Student: An arginine stands out on one helix of this site, held by acidic side chains from the binder. The target is a GatB/YqeY domain-containing protein from Hyphomicrobiales, and the binder is a 94-residue minibinder.

Target: MDGGTRMKTRLRADLCAAMKRGGRREAALVRSLIAALDNAEAVPARPEQASLVRHDFGSRSADVERRRLSDQQVRDVLASEIEQRERAAAELDRLGEREQAALLRADALSATRYLAG

Starting design: GDEILAEFKRAIRKAKKALKDNKALLKAAEAFEKKPIKDDEELFESAKAFLKIIKKVLKEAKEEGDEEAIEAAFDIIAYLEYIIIKLLARRAER

The predicted pose of the binder on its target:
Amino acid sequence: MDGGTRMKTRLRADLCAAMKRGGRREAALVRSLIAALDNAEAVPARPEQASLVRHDFGSRSADVERRRLSDQQVRDVLASEIEQRERAAAELDRLGEREQAALLRADALSATRYLAG
Amino acid sequence: GDEILAEFKRAIRKAKKALKDNKALLKAAEAFEKKPIKDDEELFESAKAFLKIIKKVLKEAKEEGDEEAIEAAFDIIAYLEYIIIKLLARRAER
């Protein structure tokens, strides 16, 4: 089992738990981390073949061309997500949206728990 | 290509597939797919506009008790918010 699959299994369990307790902000964060890992895995095989594959898209065909992520690559994806939220929060502060900035910083802090393994 | 624009196009496709029974959504999604998006400001505004549409779909799904549509709408909302975060982060790099 590769690092990406292992982390998404953990994230899906946390998503389920968050939904059960009505934690919509935590659920939204977890969904976004799953999406980030999915995006990191989505790599076309070749430009010409990627065009043909996208024309005939099926979920099984997409899995054949996916990139497997090592544990370090998973940590890099998650660290990037944390950094992006910190930068977005700074931009929201500049725009005077201090409450929304604080929420993004809390999200970034919460996400750091996934870096510890 | 622009990775964030590609992710927005993916969000539209996910919405069309997951919410295919909502004709108003399909029509709106097709309009967003055809729209030439020239810069980050247009992408940001388009993502916010599509997010507003999905939030309306969520409200309708809740009123109808359509649990599958509710879950799909939450997934798409999260993905659009993720795109908006990336755009804010890119703007902050200047």

How do they meet?

Tutor: That arginine is target R31, salt-bridged to binder E71 and D75. The binder's fourth helix runs from there to target R87 and E91, while its first helix reaches target N39. Nothing is measured in a lab: structures and effects alike come from a prediction model's assessment of the interface. Each variant is built on and compared with the best design so far, the incumbent.

Student: Binder E93, at the end of helix 4, lies against target R87 and forms a salt bridge with it. What does E93H do?

Tutor: It is predicted to be tolerated, and the starting design stays the incumbent. Histidine hydrogen-bonds to R87, apparently an adequate replacement for the charge pair.

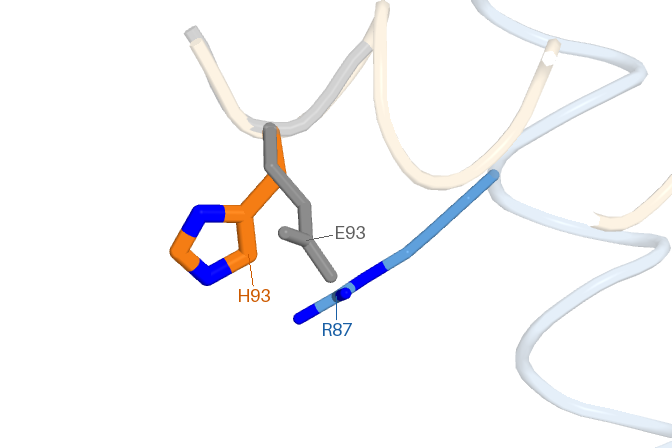
E93H beside target R87, with the old side chain in gray, the new one in orange and the target in blue. Dashes in these pictures mark polar contacts in a single prediction; the description keeps to bonds found in a majority of the models.

Student: Binder V57, in helix 3, has no lasting contact with the target. What about V57I?

Tutor: It scores level with the incumbent and is not kept. Isoleucine makes no steady contact either, and binder K86 loses its packing against target Q84 at no evident cost.

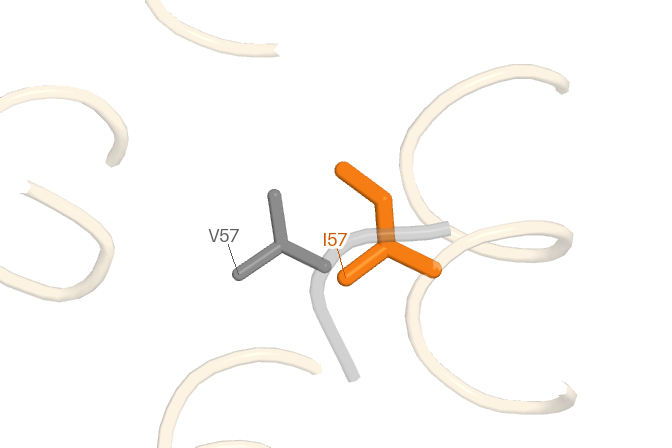
V57I, with no target residue near enough to draw.

Student: Binder Y82, midway along helix 4, rests against target S32, A36 and E81 and hydrogen-bonds to N39. How does Y82H/E93R fare, which also changes the partner of target R87?

Tutor: The pair is predicted to be tolerated, leaving the incumbent in place. Histidine keeps the A36 contact and hydrogen-bonds to target E81. The new arginine lies against R87 despite their like charges, suggesting that this salt bridge contributes little.

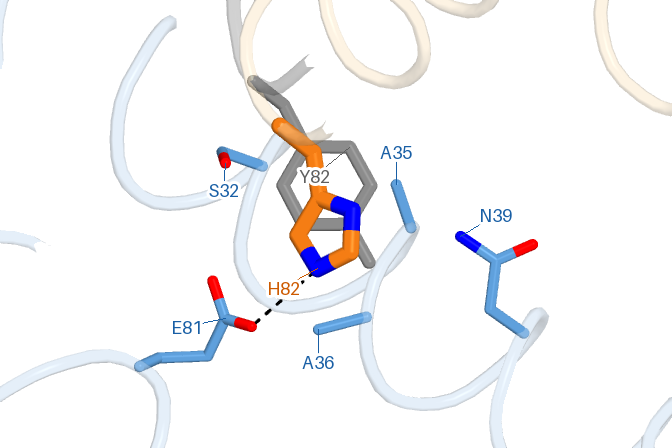
Y82H among target S32, A35, A36, N39 and E81.

Student: One turn on, binder I85 nestles against target R85 and L104. What happens with I85N?

Tutor: The variant is a poorer predicted binder, and it cannot be placed on the target with confidence. A polar amide probably suits neither the leucine nor the hydrocarbon stem of the arginine.

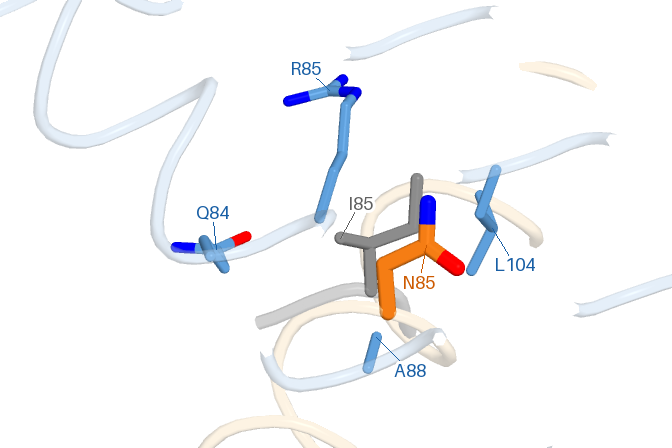
I85N with target Q84, R85, A88 and L104.

Student: E81A/I85L changes the same isoleucine, plus the binder's own E81, which only grazes target A28. And that?

Tutor: It scores far below the incumbent, again without a reliable pose. The site may need isoleucine's particular branching as well as its hydrophobicity, but E81A could also be responsible.

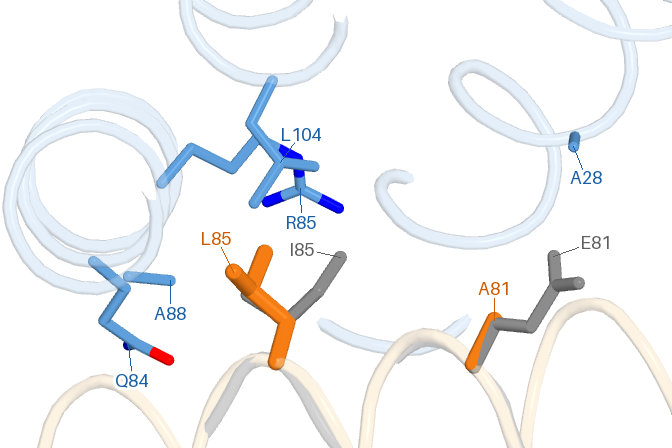
E81A/I85L laid onto the earlier design's pose, with target A28, Q84, R85, A88 and L104.

Student: In helix 1, binder E7 touches target N39 and hydrogen-bonds to it. What does E7Y do?

Tutor: It is predicted to be strongly advantageous and becomes the incumbent. Tyrosine lies against N39 without the hydrogen bond, while binder K86 gains a salt bridge to target E81 and a hydrogen bond to target Q84. Replacing the glutamate may let the whole binder settle better.

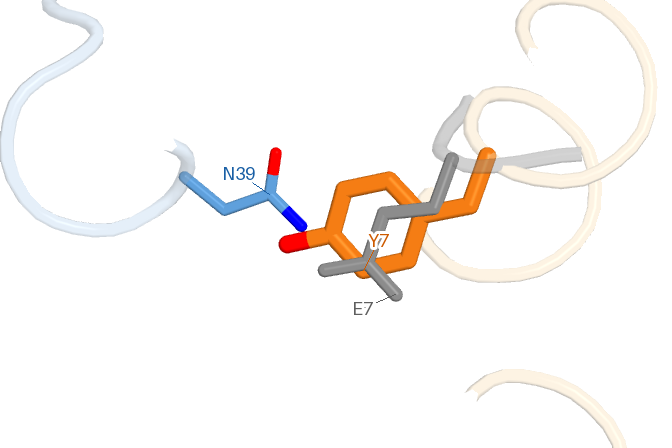
E7Y beside target N39.

Student: Binder E81 now has no steady partner, and binder E93 still pairs with target R87. What about E81V/E93D?

Tutor: This is a far poorer predicted binder. Aspartate keeps the salt bridge, valine stays clear of the target, and binder F74 loses contact with target R24. Both new residues favor helices less than glutamate does, so helix 4 may suffer.

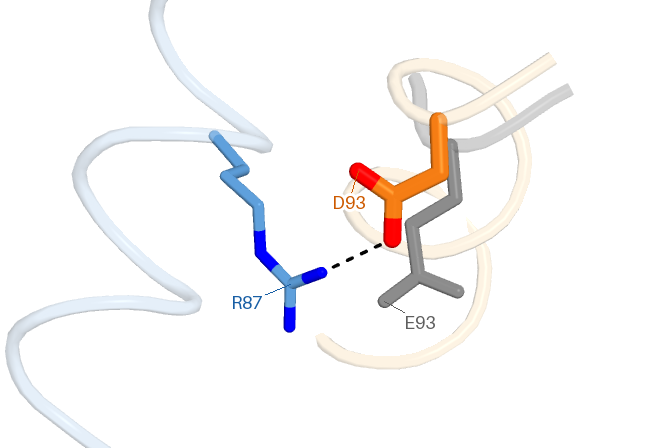
E93D beside target R87.

Student: Binder R10, in helix 1, hydrogen-bonds to target N39. How does R10Y/E81R do, with its second substitution at that unpartnered glutamate?

Tutor: It is predicted to be severely damaging. Neither new side chain engages the target, although binder Y7 gains a hydrogen bond to N39. Losing the arginine's bond is a plausible cause, but every variant altering binder E81 has also fared badly.

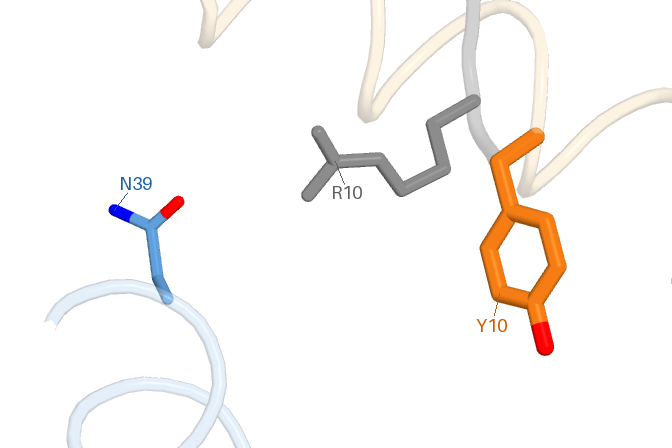
R10Y near target N39.

Student: Binder Y7 rests on target N39, and binder E71, early in helix 4, now just brushes target M19 and R31. What comes of Y7M/E71P?

Tutor: It scores about even, so the incumbent stays. Neither new residue holds a contact. Binder R10 and Y79 let go of target N39 and A35, and binder A78 shifts from target R31 to A28. Meanwhile binder Y82 hydrogen-bonds to target E81 and binder L88 reaches target E91, which may compensate. Perhaps E7Y owes more to removing glutamate than to adding a ring.

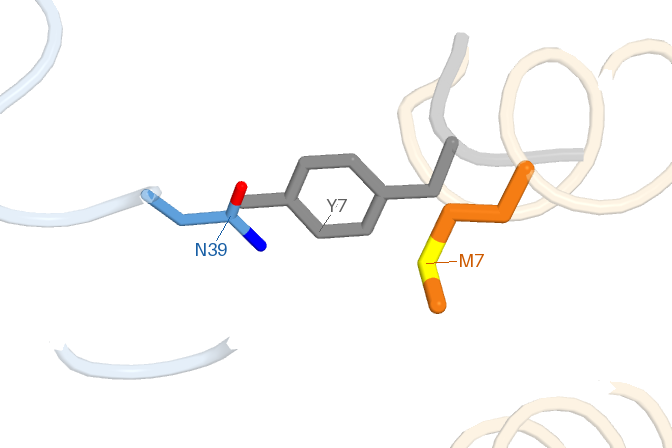
Y7M near target N39.

Student: Late in helix 4, binder R91 lies along target E91 in a salt bridge. What does R91N do?

Tutor: It scores below the incumbent. Asparagine still touches E91 and hydrogen-bonds to it, so the likely loss is the long, positive side chain facing that carboxylate.

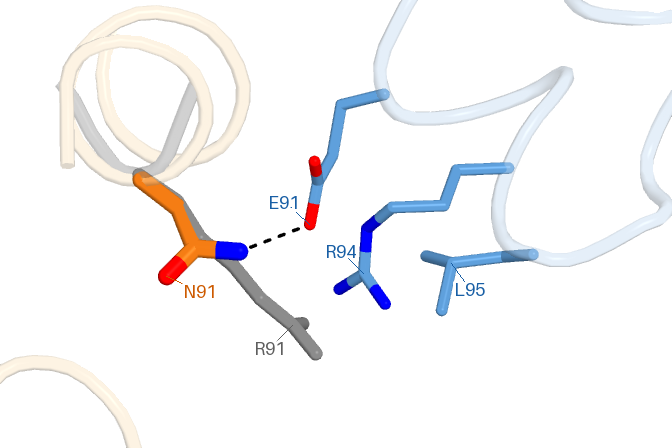
R91N with target E91, R94 and L95.

Student: Binder K17, in helix 1, has no steady contact, while binder F74, in helix 4, leans on target R24. And K17R/F74L?

Tutor: That is a better predicted binder, and both substitutions are carried forward. The arginine finds no steady partner, and the leucine only skims target R31. These contacts do not explain the gain.

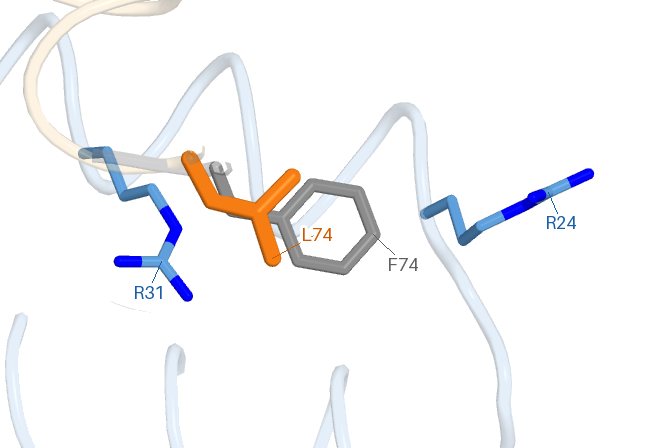
F74L with target R24 and R31.

Student: Binder A89 sits against target Q84. Binder R91 still pairs with target E91, with the target's positive R94 nearby. What about A89V/R91N?

Tutor: The pair is predicted to be very damaging. Valine touches target Q84, R87 and A88, and asparagine hydrogen-bonds to E91. Binder I85 loses target L104, and binder A92 moves from target R87 to E91. Valine may wedge the helices apart, though R91N is already unfavorable alone.

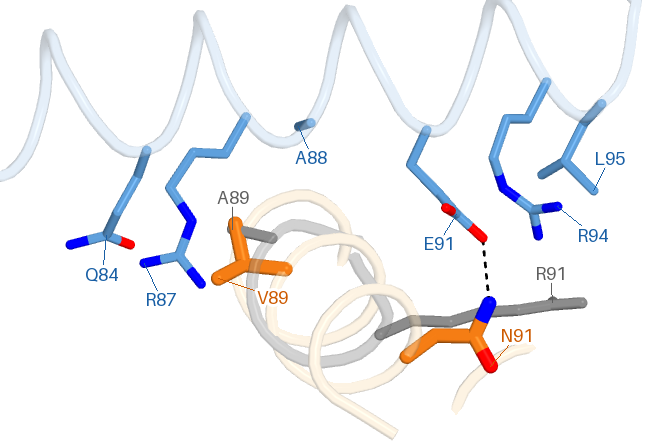
A89V/R91N with target Q84, R87, A88, E91, R94 and L95.

Student: D75N/R91I changes the binder residues salt-bridged to target R31 and E91. How does it compare?

Tutor: It scores far below the incumbent. Asparagine hydrogen-bonds to R31, isoleucine hardly reaches E91, and binder A92 loses target R87. Giving up charge pairs toward both ends of helix 4 probably explains it, though their shares are unknown.

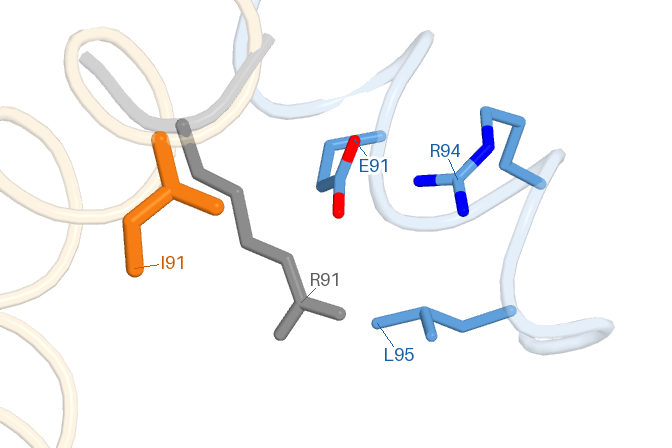
R91I with target E91, R94 and L95.

Student: R10M/A89V revisits the binder's hydrogen bond to target N39 and its alanine against target Q84. What is predicted?

Tutor: A much poorer predicted binder results. Methionine makes no steady contact, and valine meets target Q84 and R87. Binder Y79 loses a hydrogen bond to target N39, binder Y82 leaves target A36, and binder K86 loses its salt bridge. Both the missing hydrogen-bond donor and the added bulk could contribute.

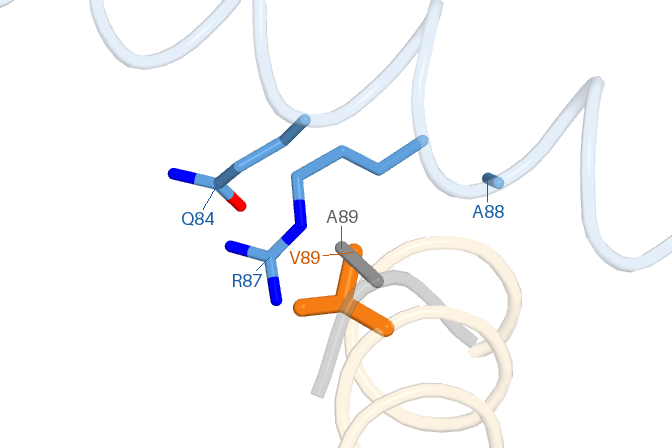
A89V with target Q84, R87 and A88.

Student: And Y7T/R91M, replacing the ring on target N39 and the arginine paired with target E91?

Tutor: It is predicted to be heavily damaging. Neither replacement keeps a steady contact, and the bridge from binder K86 to target E81 disappears. Methionine is long but neutral, which fits a need for charge at binder position 91, although threonine may share the blame.

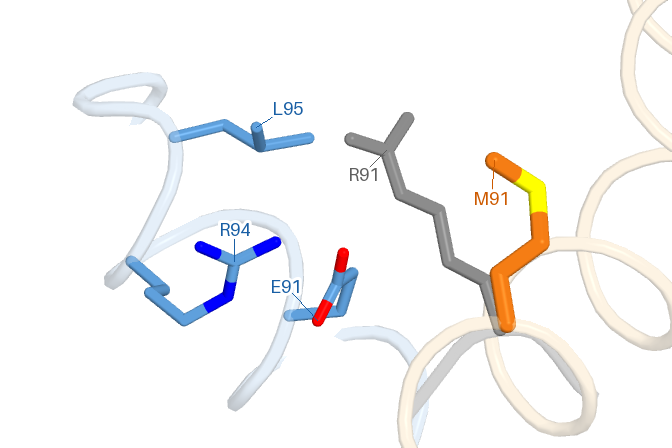
R91M with target E91, R94 and L95.

Student: Binder K86 bridges to target E81 and hydrogen-bonds to Q84, while binder L88 fits against target A88 and L92. What does K86I/L88F do?

Tutor: It scores far below the incumbent, with no trustworthy pose from which to read contacts. Isoleucine cannot make lysine's polar bonds, and phenylalanine may be too large for the leucine's place.

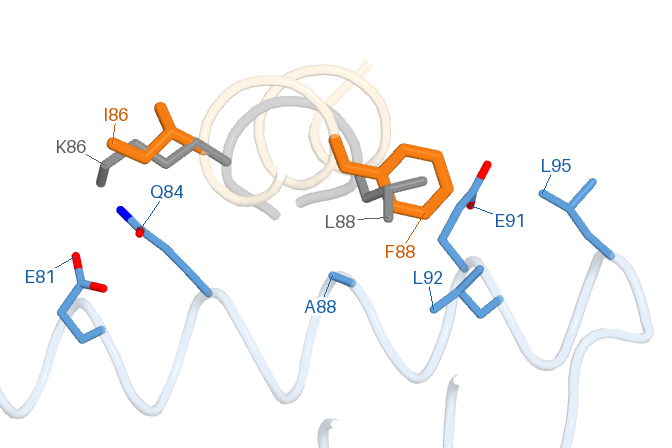
K86I/L88F with target E81, Q84, A88, E91, L92 and L95.

Student: D75E/L88F combines that leucine substitution with a longer acid at the salt bridge to target R31. How does it fare?

Tutor: It too is a far poorer predicted binder. Glutamate scarcely meets R31, while phenylalanine contacts target A88, E91 and L92. The bridge seems to depend on aspartate's length, but L88F appears in both of these variants and may be costly itself.

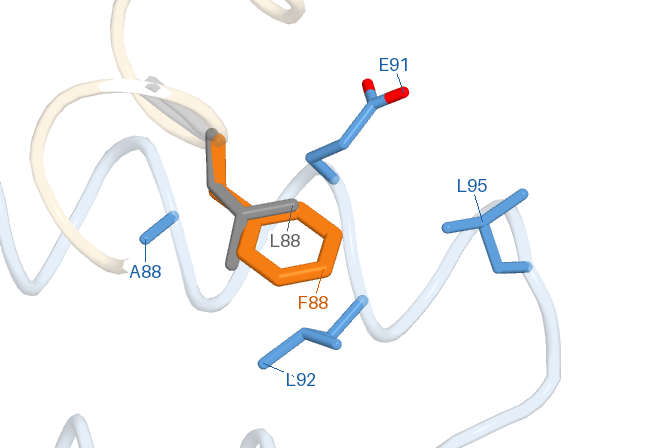
L88F with target A88, E91, L92 and L95.

Student: Binder K62, in helix 3, sits near the like charge of target R24. Binder Y82 touches target A36 and E81 and hydrogen-bonds to N39. What about K62R/Y82N?

Tutor: It scores far above the incumbent and replaces it. R62 has no steady target contact. N82 tucks against target S32, hydrogen-bonding to its backbone and to target R85. Binder R10 and L74 gain packing against target A42 and R31 respectively, while binder Y79 loses its bond to N39. A compact amide may fit this polar spot better, and repulsion from R24 may ease, but neither substitution is tested alone.

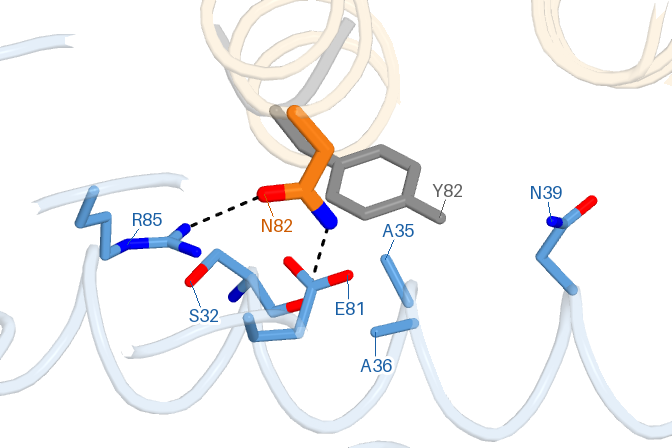
Y82N among target S32, A35, A36, N39, E81 and R85.

Student: Which design comes out best overall?

Tutor: That one, carrying E7Y/K17R/K62R/F74L/Y82N. It is a far better predicted binder than the start, with a confidently modelled interface.

Final design: GDEILAYFKRAIRKAKRALKDNKALLKAAEAFEKKPIKDDEELFESAKAFLKIIKKVLKEAREEGDEEAIEAALDIIAYLENIIIKLLARRAER

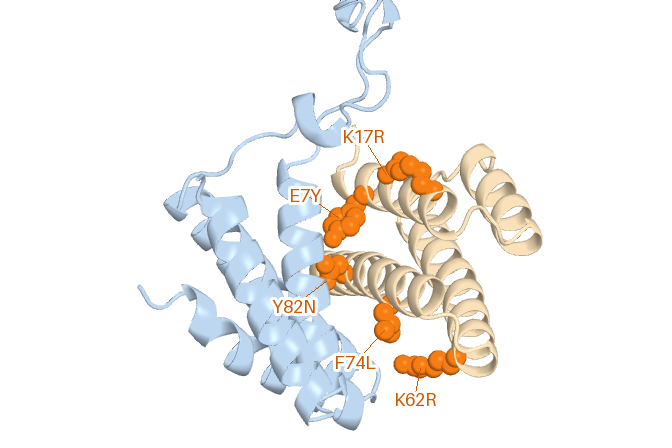
The final complex, with the target in pale blue, the binder in pale orange and side chains that differ from the start as orange spheres.

Student: So what does this target want from a binder?

Tutor: The predictions favor a helix with closely fitted hydrophobic residues: binder I85 against target R85 and L104, binder L88 against target A88 and L92, and a small alanine at binder position 89 against target Q84.

Around these they favor complementary charges, with binder E71 and D75 facing target R31, binder K86 facing target E81, and binder R91 facing target E91, although that last pair only packs together in the final model. They also favor an arginine at binder position 10 bonding to target N39, with tyrosine rather than glutamate beside it at position 7. The best design adds a short amide at binder position 82, between target S32 and R85. Binder position 93 is more forgiving, accepting histidine or, in a paired variant, arginine.

The clearest things to avoid are asparagine at binder position 85 or 91, each tested alone. Paired substitutions argue less directly against other neutral residues at binder position 91, extra bulk at 88 or 89, and replacing binder R10, D75, E81 or K86. Even swaps that look conservative, such as I85L or D75E, turn up in variants predicted to bind much more weakly, so shape and reach deserve as much attention as chemical class.